The target, a cytoplasmic protein from Terriglobus albidus (possibly a single domain of it): MATSPVTAADPITCDPEHYTVEFENEKVRVLRIRYGPHEKSPMHSHPPLVGIFLTPHHSRHILANGEVLNMQGNAGDVQYLDSIQHAPENMSDEPFEVIAVELKS

The starting binder, a nanobody of 118 residues: EVQLQASGGGLVQPGGSLRLSCAASGITVSSNQMSWYRQAPGKQREVVATIIPSGKPYRQDSVEGRFTISRDMAKNTVYLQMNSLKPEDTAVYFCNAKSPTDRFGNYWGQGTQVTVSS

Structure prediction before any mutation:
Amino acid sequence: MATSPVTAADPITCDPEHYTVEFENEKVRVLRIRYGPHEKSPMHSHPPLVGIFLTPHHSRHILANGEVLNMQGNAGDVQYLDSIQHAPENMSDEPFEVIAVELKS
Amino acid sequence: EVQLQASGGGLVQPGGSLRLSCAASGITVSSNQMSWYRQAPGKQREVVATIIPSGKPYRQDSVEGRFTISRDMAKNTVYLQMNSLKPEDTAVYFCNAKSPTDRFGNYWGQGTQVTVSS
Repeated sequence: MATSPVTAADPITCDPEHYTVEFENEKVRVLRIRYGPHEKSPMHSHPPLVGIFLTPHHSRHILANGEVLNMQGNAGDVQYLDSIQHAPENMSDEPFEVIAVELKS
Repeated sequence: EVQLQASGGGLVQPGGSLRLSCAASGITVSSNQMSWYRQAPGKQREVVATIIPSGKPYRQDSVEGRFTISRDMAKNTVYLQMNSLKPEDTAVYFCNAKSPTDRFGNYWGQGTQVTVSS
């Protein structure tokens, strides 16, 4: 699948409150992602990534095409996602935390 | 105790320049994700620029080419150099520090007013 040339905002550019860079080199950028209860982020983009959930999670994502994706799971979940453009919302009364390993080209 | 002190605001004509400073104590600017936010009257606070521990900068599109975020690690200070200022840049500017590793490490400074007016 060809990588989408998504030009939507980088999460660090538009939402550094929820997205911090923990590590970066020429192969990966590792984000620490923290949302408090019911917090939202504006539409932003990620390249393909591996997400590691450090907490239980229940989130709703508005995708660039307007579709809604609901995600729910447990601490320790590991997921691979292709490129995504989304606006997440934490649907839980609990904070969630994710390590996302973004893959560079 | 963490303190972030923002300064350098003022009144300037369109096309002019200002340099904002955020002096930090209680944290090290090179170990934190440092951001400048702004809030105009009646509007939501928005992020303007961020510099991560590696020194890589991020800027919102509307200020690209005009604003530069940087830091002086000897003075533990983050700067926002604002050039080619426009009336739309008028706002109170705030400095923020966020720890990439401490989930509670999120600190805000008091704002400094920037007014761009002829």

The site combined a short helix (I12 to C14), loop residues D10, P16 and E17, a strand running from Y19 to E24, and further strand residues including R29, R32 and R34. The nanobody met it with all three CDR loops and framework residues R45 and V47. Numbering is sequential along each chain and follows no antibody scheme. Every structure and outcome here was predicted by computation, and none was measured.

## Round 1: Y58W

The substitution Y58W scored far below the starting design. In the binder's CDR2, Y58 had rested against target D10 and I12 and formed a hydrogen bond with R29. The tryptophan variant could not be placed reliably on the target. Tryptophan is still aromatic, but it is larger and lacks the hydroxyl, so it may have spoiled both the fit and the bond.

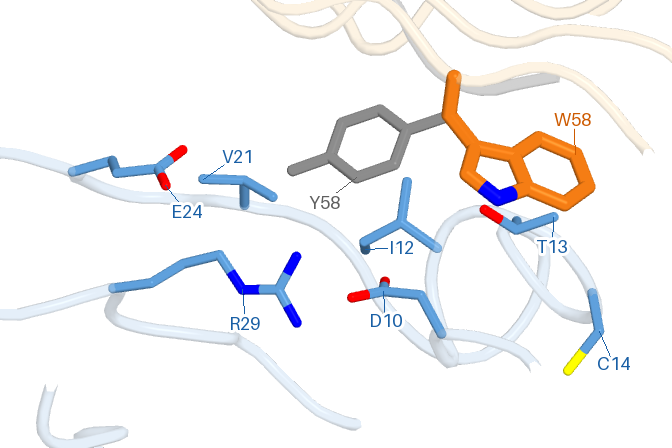
Y58W overlaid on the earlier pose near target D10, I12 and R29, with the old side chain gray, the new one orange and target residues blue. The close-ups each come from a single predicted structure, whose polar contacts are dashed; the text goes by what most predictions agree on, which may be fewer bonds.

## Round 2: P53I and R59T

Together, P53I and R59T scored above the starting design, and this variant became the current lead. Both lay in CDR2, at the edge of the interface. P53 had grazed target V21, while isoleucine brushed both V21 and E22. Position 59 stayed in faint contact with target T13. Such small differences did not explain the gain, and neither substitution could be credited alone.

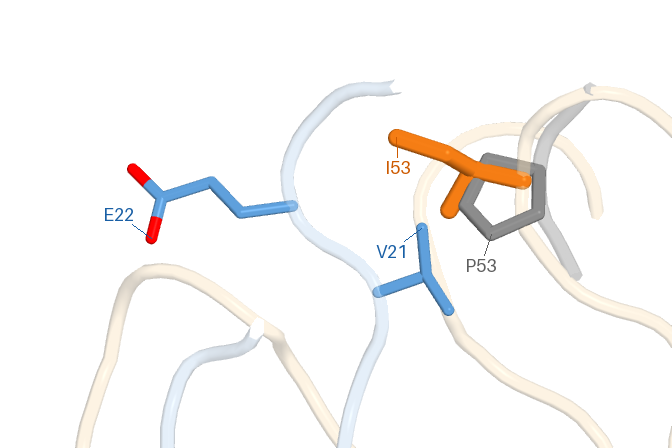
P53I beside target V21 and E22.

## Round 3: Y58S

With Y58S, the design fell far below the current lead. No dependable binding arrangement emerged. Serine kept a hydroxyl, but on a side chain probably too short to reach target R29 or cover D10 and I12 as the tyrosine had.

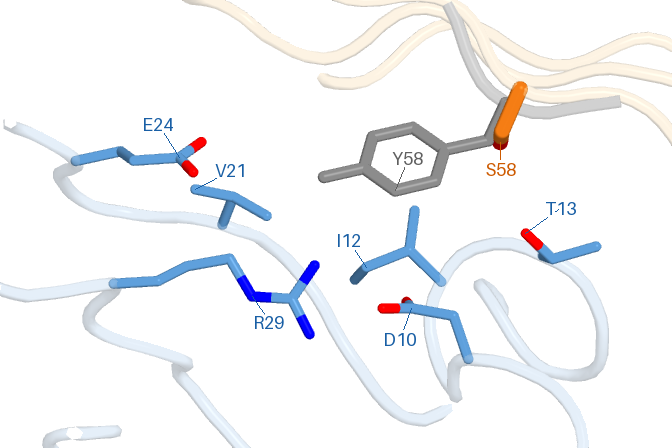
Y58S overlaid on the earlier pose near target D10, I12 and R29.

## Round 4: Q33E and I53P

The pair Q33E and I53P scored far below the current lead, and the complex became uncertain. Binder Q33, in CDR1, had hydrogen-bonded to the backbone of target Y19 and V21 while lying against T20. Glutamate has nearly the same shape, but it is charged and cannot donate hydrogen bonds to backbone carbonyls. I53P restored a proline that the starting design had accommodated, making Q33E the likelier cause, though it was not tested alone.

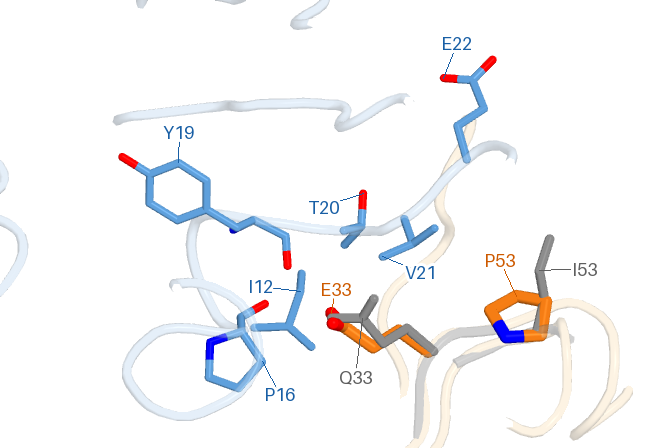
Q33E and I53P overlaid on the earlier pose near target Y19, T20, V21 and E22.

## Round 5: Q33R and D102N

Combining Q33R with D102N put the design far below the current lead. The prediction settled on no trustworthy complex. Arginine can donate hydrogen bonds, but it is longer than glutamine and may not have fitted against the target backbone at Y19 and V21. Binder D102, in CDR3, had only skimmed target R34, although removing its negative charge could also have mattered.

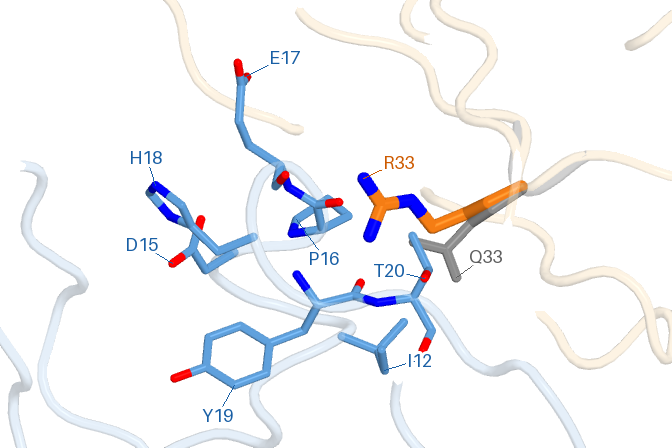
Q33R overlaid on the earlier pose near target P16, Y19 and T20.

## Round 6: S35D

S35D scored far below the current lead. The binder's CDR1 serine had made only marginal contact with target P16, yet the aspartate variant had no convincing placement. The loss of that contact hardly accounted for the result. One possibility was that a larger, charged group was costly to bury beside a nonpolar proline.

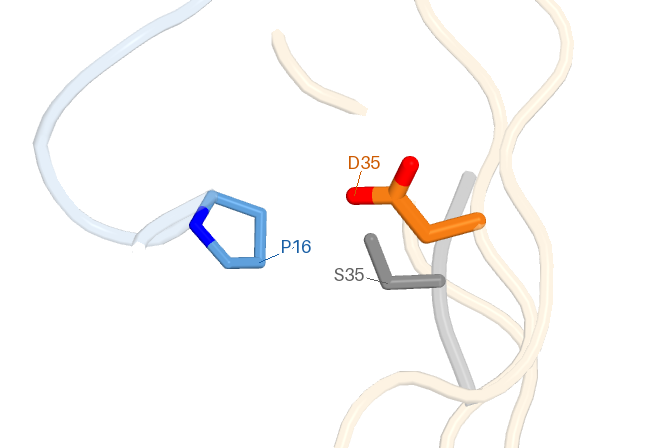
S35D beside target P16.

## Round 7: I52L and I53V

A variant carrying I52L and I53V came in far below the current lead. In CDR2, L52 still leaned on target V21, as isoleucine had, but the shorter V53 lost its predecessor's light contact with V21 and E22. Binder P100, in CDR3, also came away from target E22. These conservative substitutions seemed to have shifted the fit along the strand, but this round could not separate their effects.

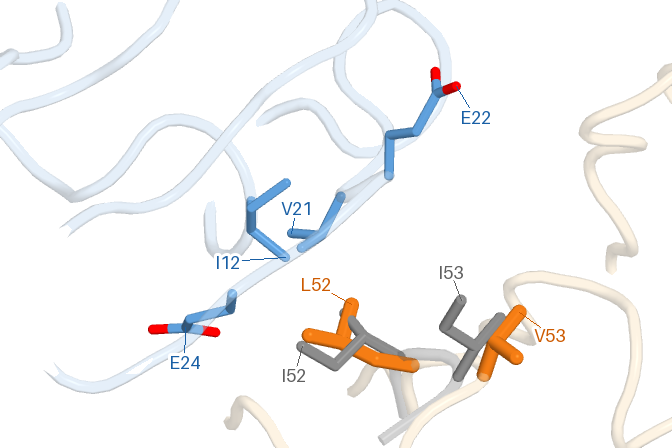
I52L and I53V near target V21, E22 and E24.

## Round 8: I52L

On its own, I52L scored far below the current lead. Isoleucine had sat against target V21, whereas the leucine variant's position on the target was uncertain. This substitution was therefore enough to produce a drop like that of round 7. The two residues are equal in size and both nonpolar, which suggested that isoleucine's branching close to the backbone mattered.

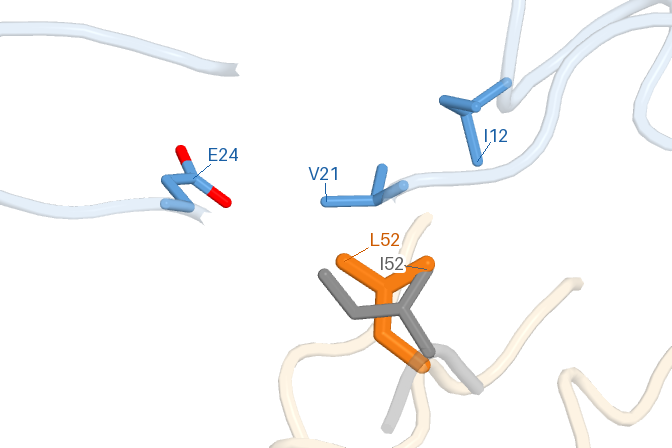
I52L near target I12, V21 and E24.

## Round 9: Y58I and T59Q

Y58I with T59Q finished far below the current lead, without a reliable model of the complex. Isoleucine offered a nonpolar surface for target I12, but no way to hydrogen-bond to R29. Binder T59 had merely brushed target T13, so the missing tyrosine was the more plausible cause, although the pairing left this open.

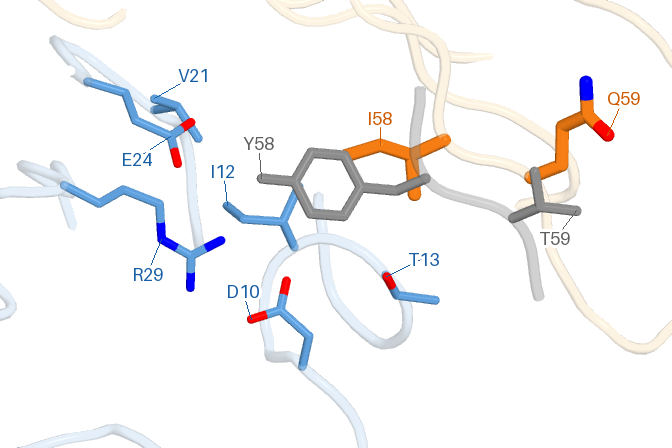
Y58I and T59Q near target D10, I12, T13 and R29.

## Round 10: T50A and Y58A

The double substitution T50A and Y58A scored far below the current lead. Binder T50, in CDR2, had nestled against target I12 and P16, and Y58 had also covered I12. The variant found no well-defined position. Two alanines presumably left much of this nonpolar patch uncovered, besides removing the bond to R29, but the share due to T50A was unknown.

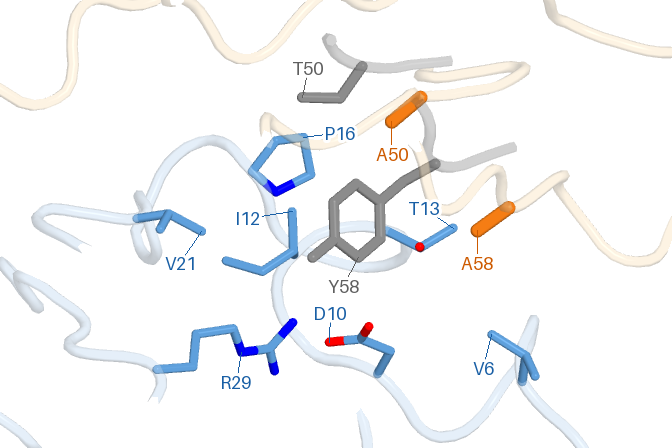
T50A and Y58A near target D10, I12, P16 and R29.

## Round 11: S99P and D102K

S99P and D102K, both in CDR3, together scored below the current lead. The backbone of S99 had hydrogen-bonded to target R34, which proline only grazed. K102 lightly touched target R32 and R34, where aspartate had skimmed R34 alone. Binder P100 lost its backbone bonds to both arginines and its contact with E22.

The loop made new contacts with R34, through the backbone of R103 and through F104, but binder K98 now lay near that like charge. Proline's rigidity and the added positive charge could each have unsettled CDR3.

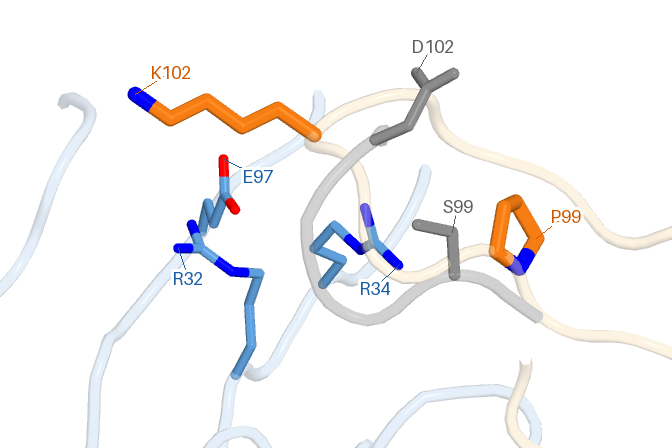
S99P and D102K near target R32, R34 and E97.

## Round 12: I53Y

I53Y scored above the current lead and took its place, with T59 retained. Isoleucine had only brushed target V21 and E22. Tyrosine lay against F23 and formed a hydrogen bond with the backbone of E24. Its longer reach, with a ring for nonpolar contact and a hydroxyl for an exposed backbone group, probably explained the gain.

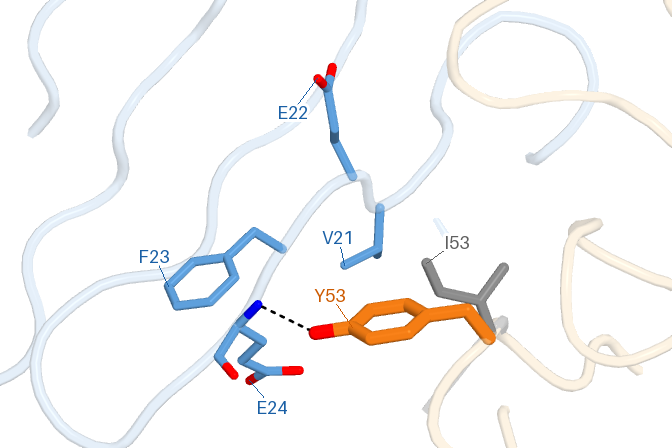
I53Y beside the target strand from V21 to E24.

## Round 13: Y58E

With Y58E, the design scored far below the current lead. Glutamate might in principle have paired with target R29, but no credible complex was predicted. It removed the ring that had covered I12 and would have brought negative charge near target D10 and E24, both plausible costs.

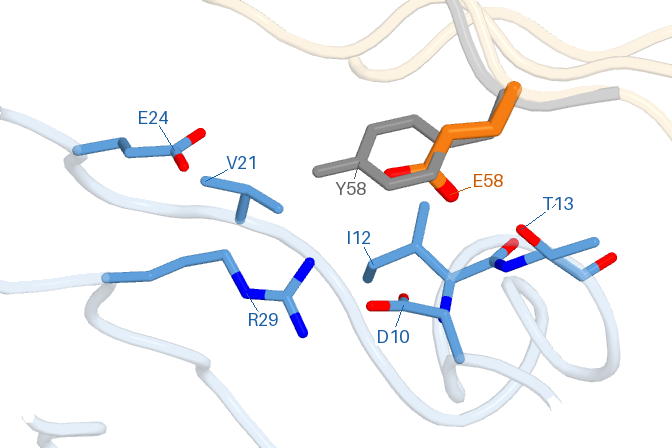
Y58E overlaid on the earlier pose near target D10, I12, E24 and R29.

## Round 14: T59Y

T59Y scored about level with the current lead and was not carried forward. Tyrosine, like threonine, made only glancing contact with target T13. The extra bulk apparently found nothing further to engage.

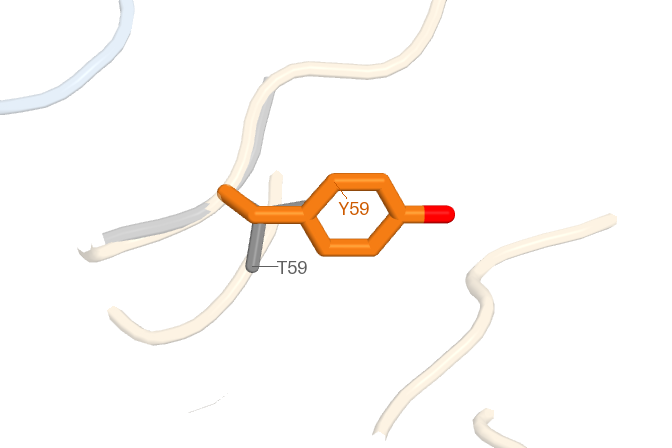
T59Y, with no target residue close enough to be drawn.

## Round 15: Y58L

Y58L left the design far below the current lead. Leucine kept the contact with target I12 but lost the contact with D10 and the hydrogen bond to R29. Nonpolar contact alone thus appeared insufficient. Taken with the other replacements here, this suggested a need for tyrosine's combination of shape, reach and hydroxyl.

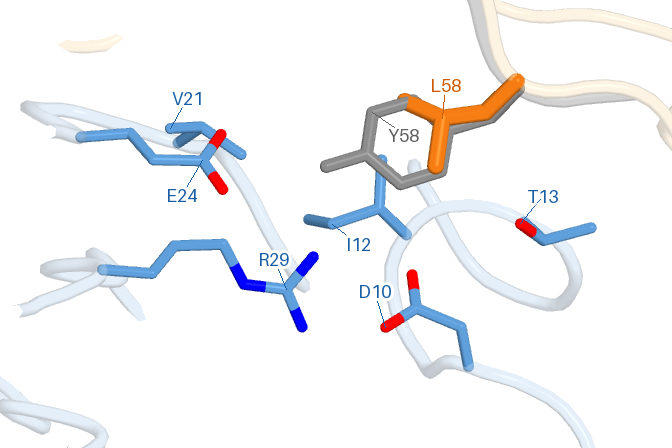
Y58L near target D10, I12 and R29.

## Round 16: T50Y and Y53F

T50Y paired with Y53F scored far below the current lead, and the binding geometry became doubtful. A bulky ring at position 50 may have crowded target I12, which threonine had touched. Phenylalanine at 53 could still have met F23, but lacked the hydroxyl for the E24 backbone. Earlier leads had managed without that bond, which pointed toward T50Y without isolating it.

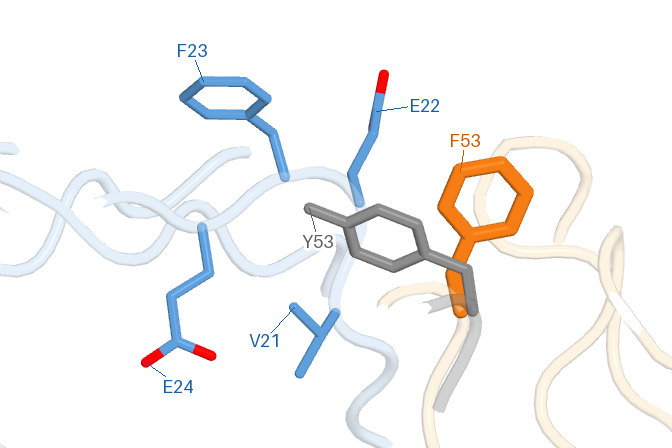
Y53F overlaid on the earlier pose near target F23 and E24.

## The final design and what the target favored

The best design came from round 12 and differed from the start by P53Y and R59T. It scored above the starting design, and its interface was predicted with confidence.

Its sequence: EVQLQASGGGLVQPGGSLRLSCAASGITVSSNQMSWYRQAPGKQREVVATIIYSGKPYTQDSVEGRFTISRDMAKNTVYLQMNSLKPEDTAVYFCNAKSPTDRFGNYWGQGTQVTVSS

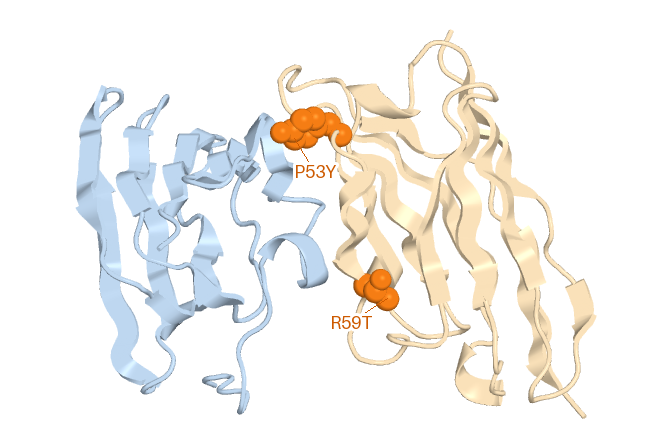
The final complex, with the target pale blue, the binder pale orange and side chains differing from the start as orange spheres.

The predictions favored a CDR2 closely matched to the target: tyrosine at 58 for D10, I12 and R29, isoleucine at 52 against V21, and tyrosine at 53 for F23 and the E24 backbone. In CDR1, they favored neutral glutamine at 33, bonded to the backbone of P16, Y19 and V21, and small serine at 35. Threonine at 50 suited target I12, although the evidence at 33 and 50 came only from paired substitutions. Position 59 accepted threonine or tyrosine.

In the final model, the CDR3 backbone from S99 to T101 held target R34, with P100 also reaching R32 and E22. Binder V47 lay against C14 and P16, K98 bonded to the E17 backbone, and K56 and R103 formed salt bridges with E24 and E97, respectively. Those four side chains were never varied.

The predictions argued against replacing Y58, against leucine at 52, and against aspartate at 35. More tentatively, they disfavored charge at 33, a large change of size at 50, and proline at 99 combined with lysine at 102 beside the target's arginines.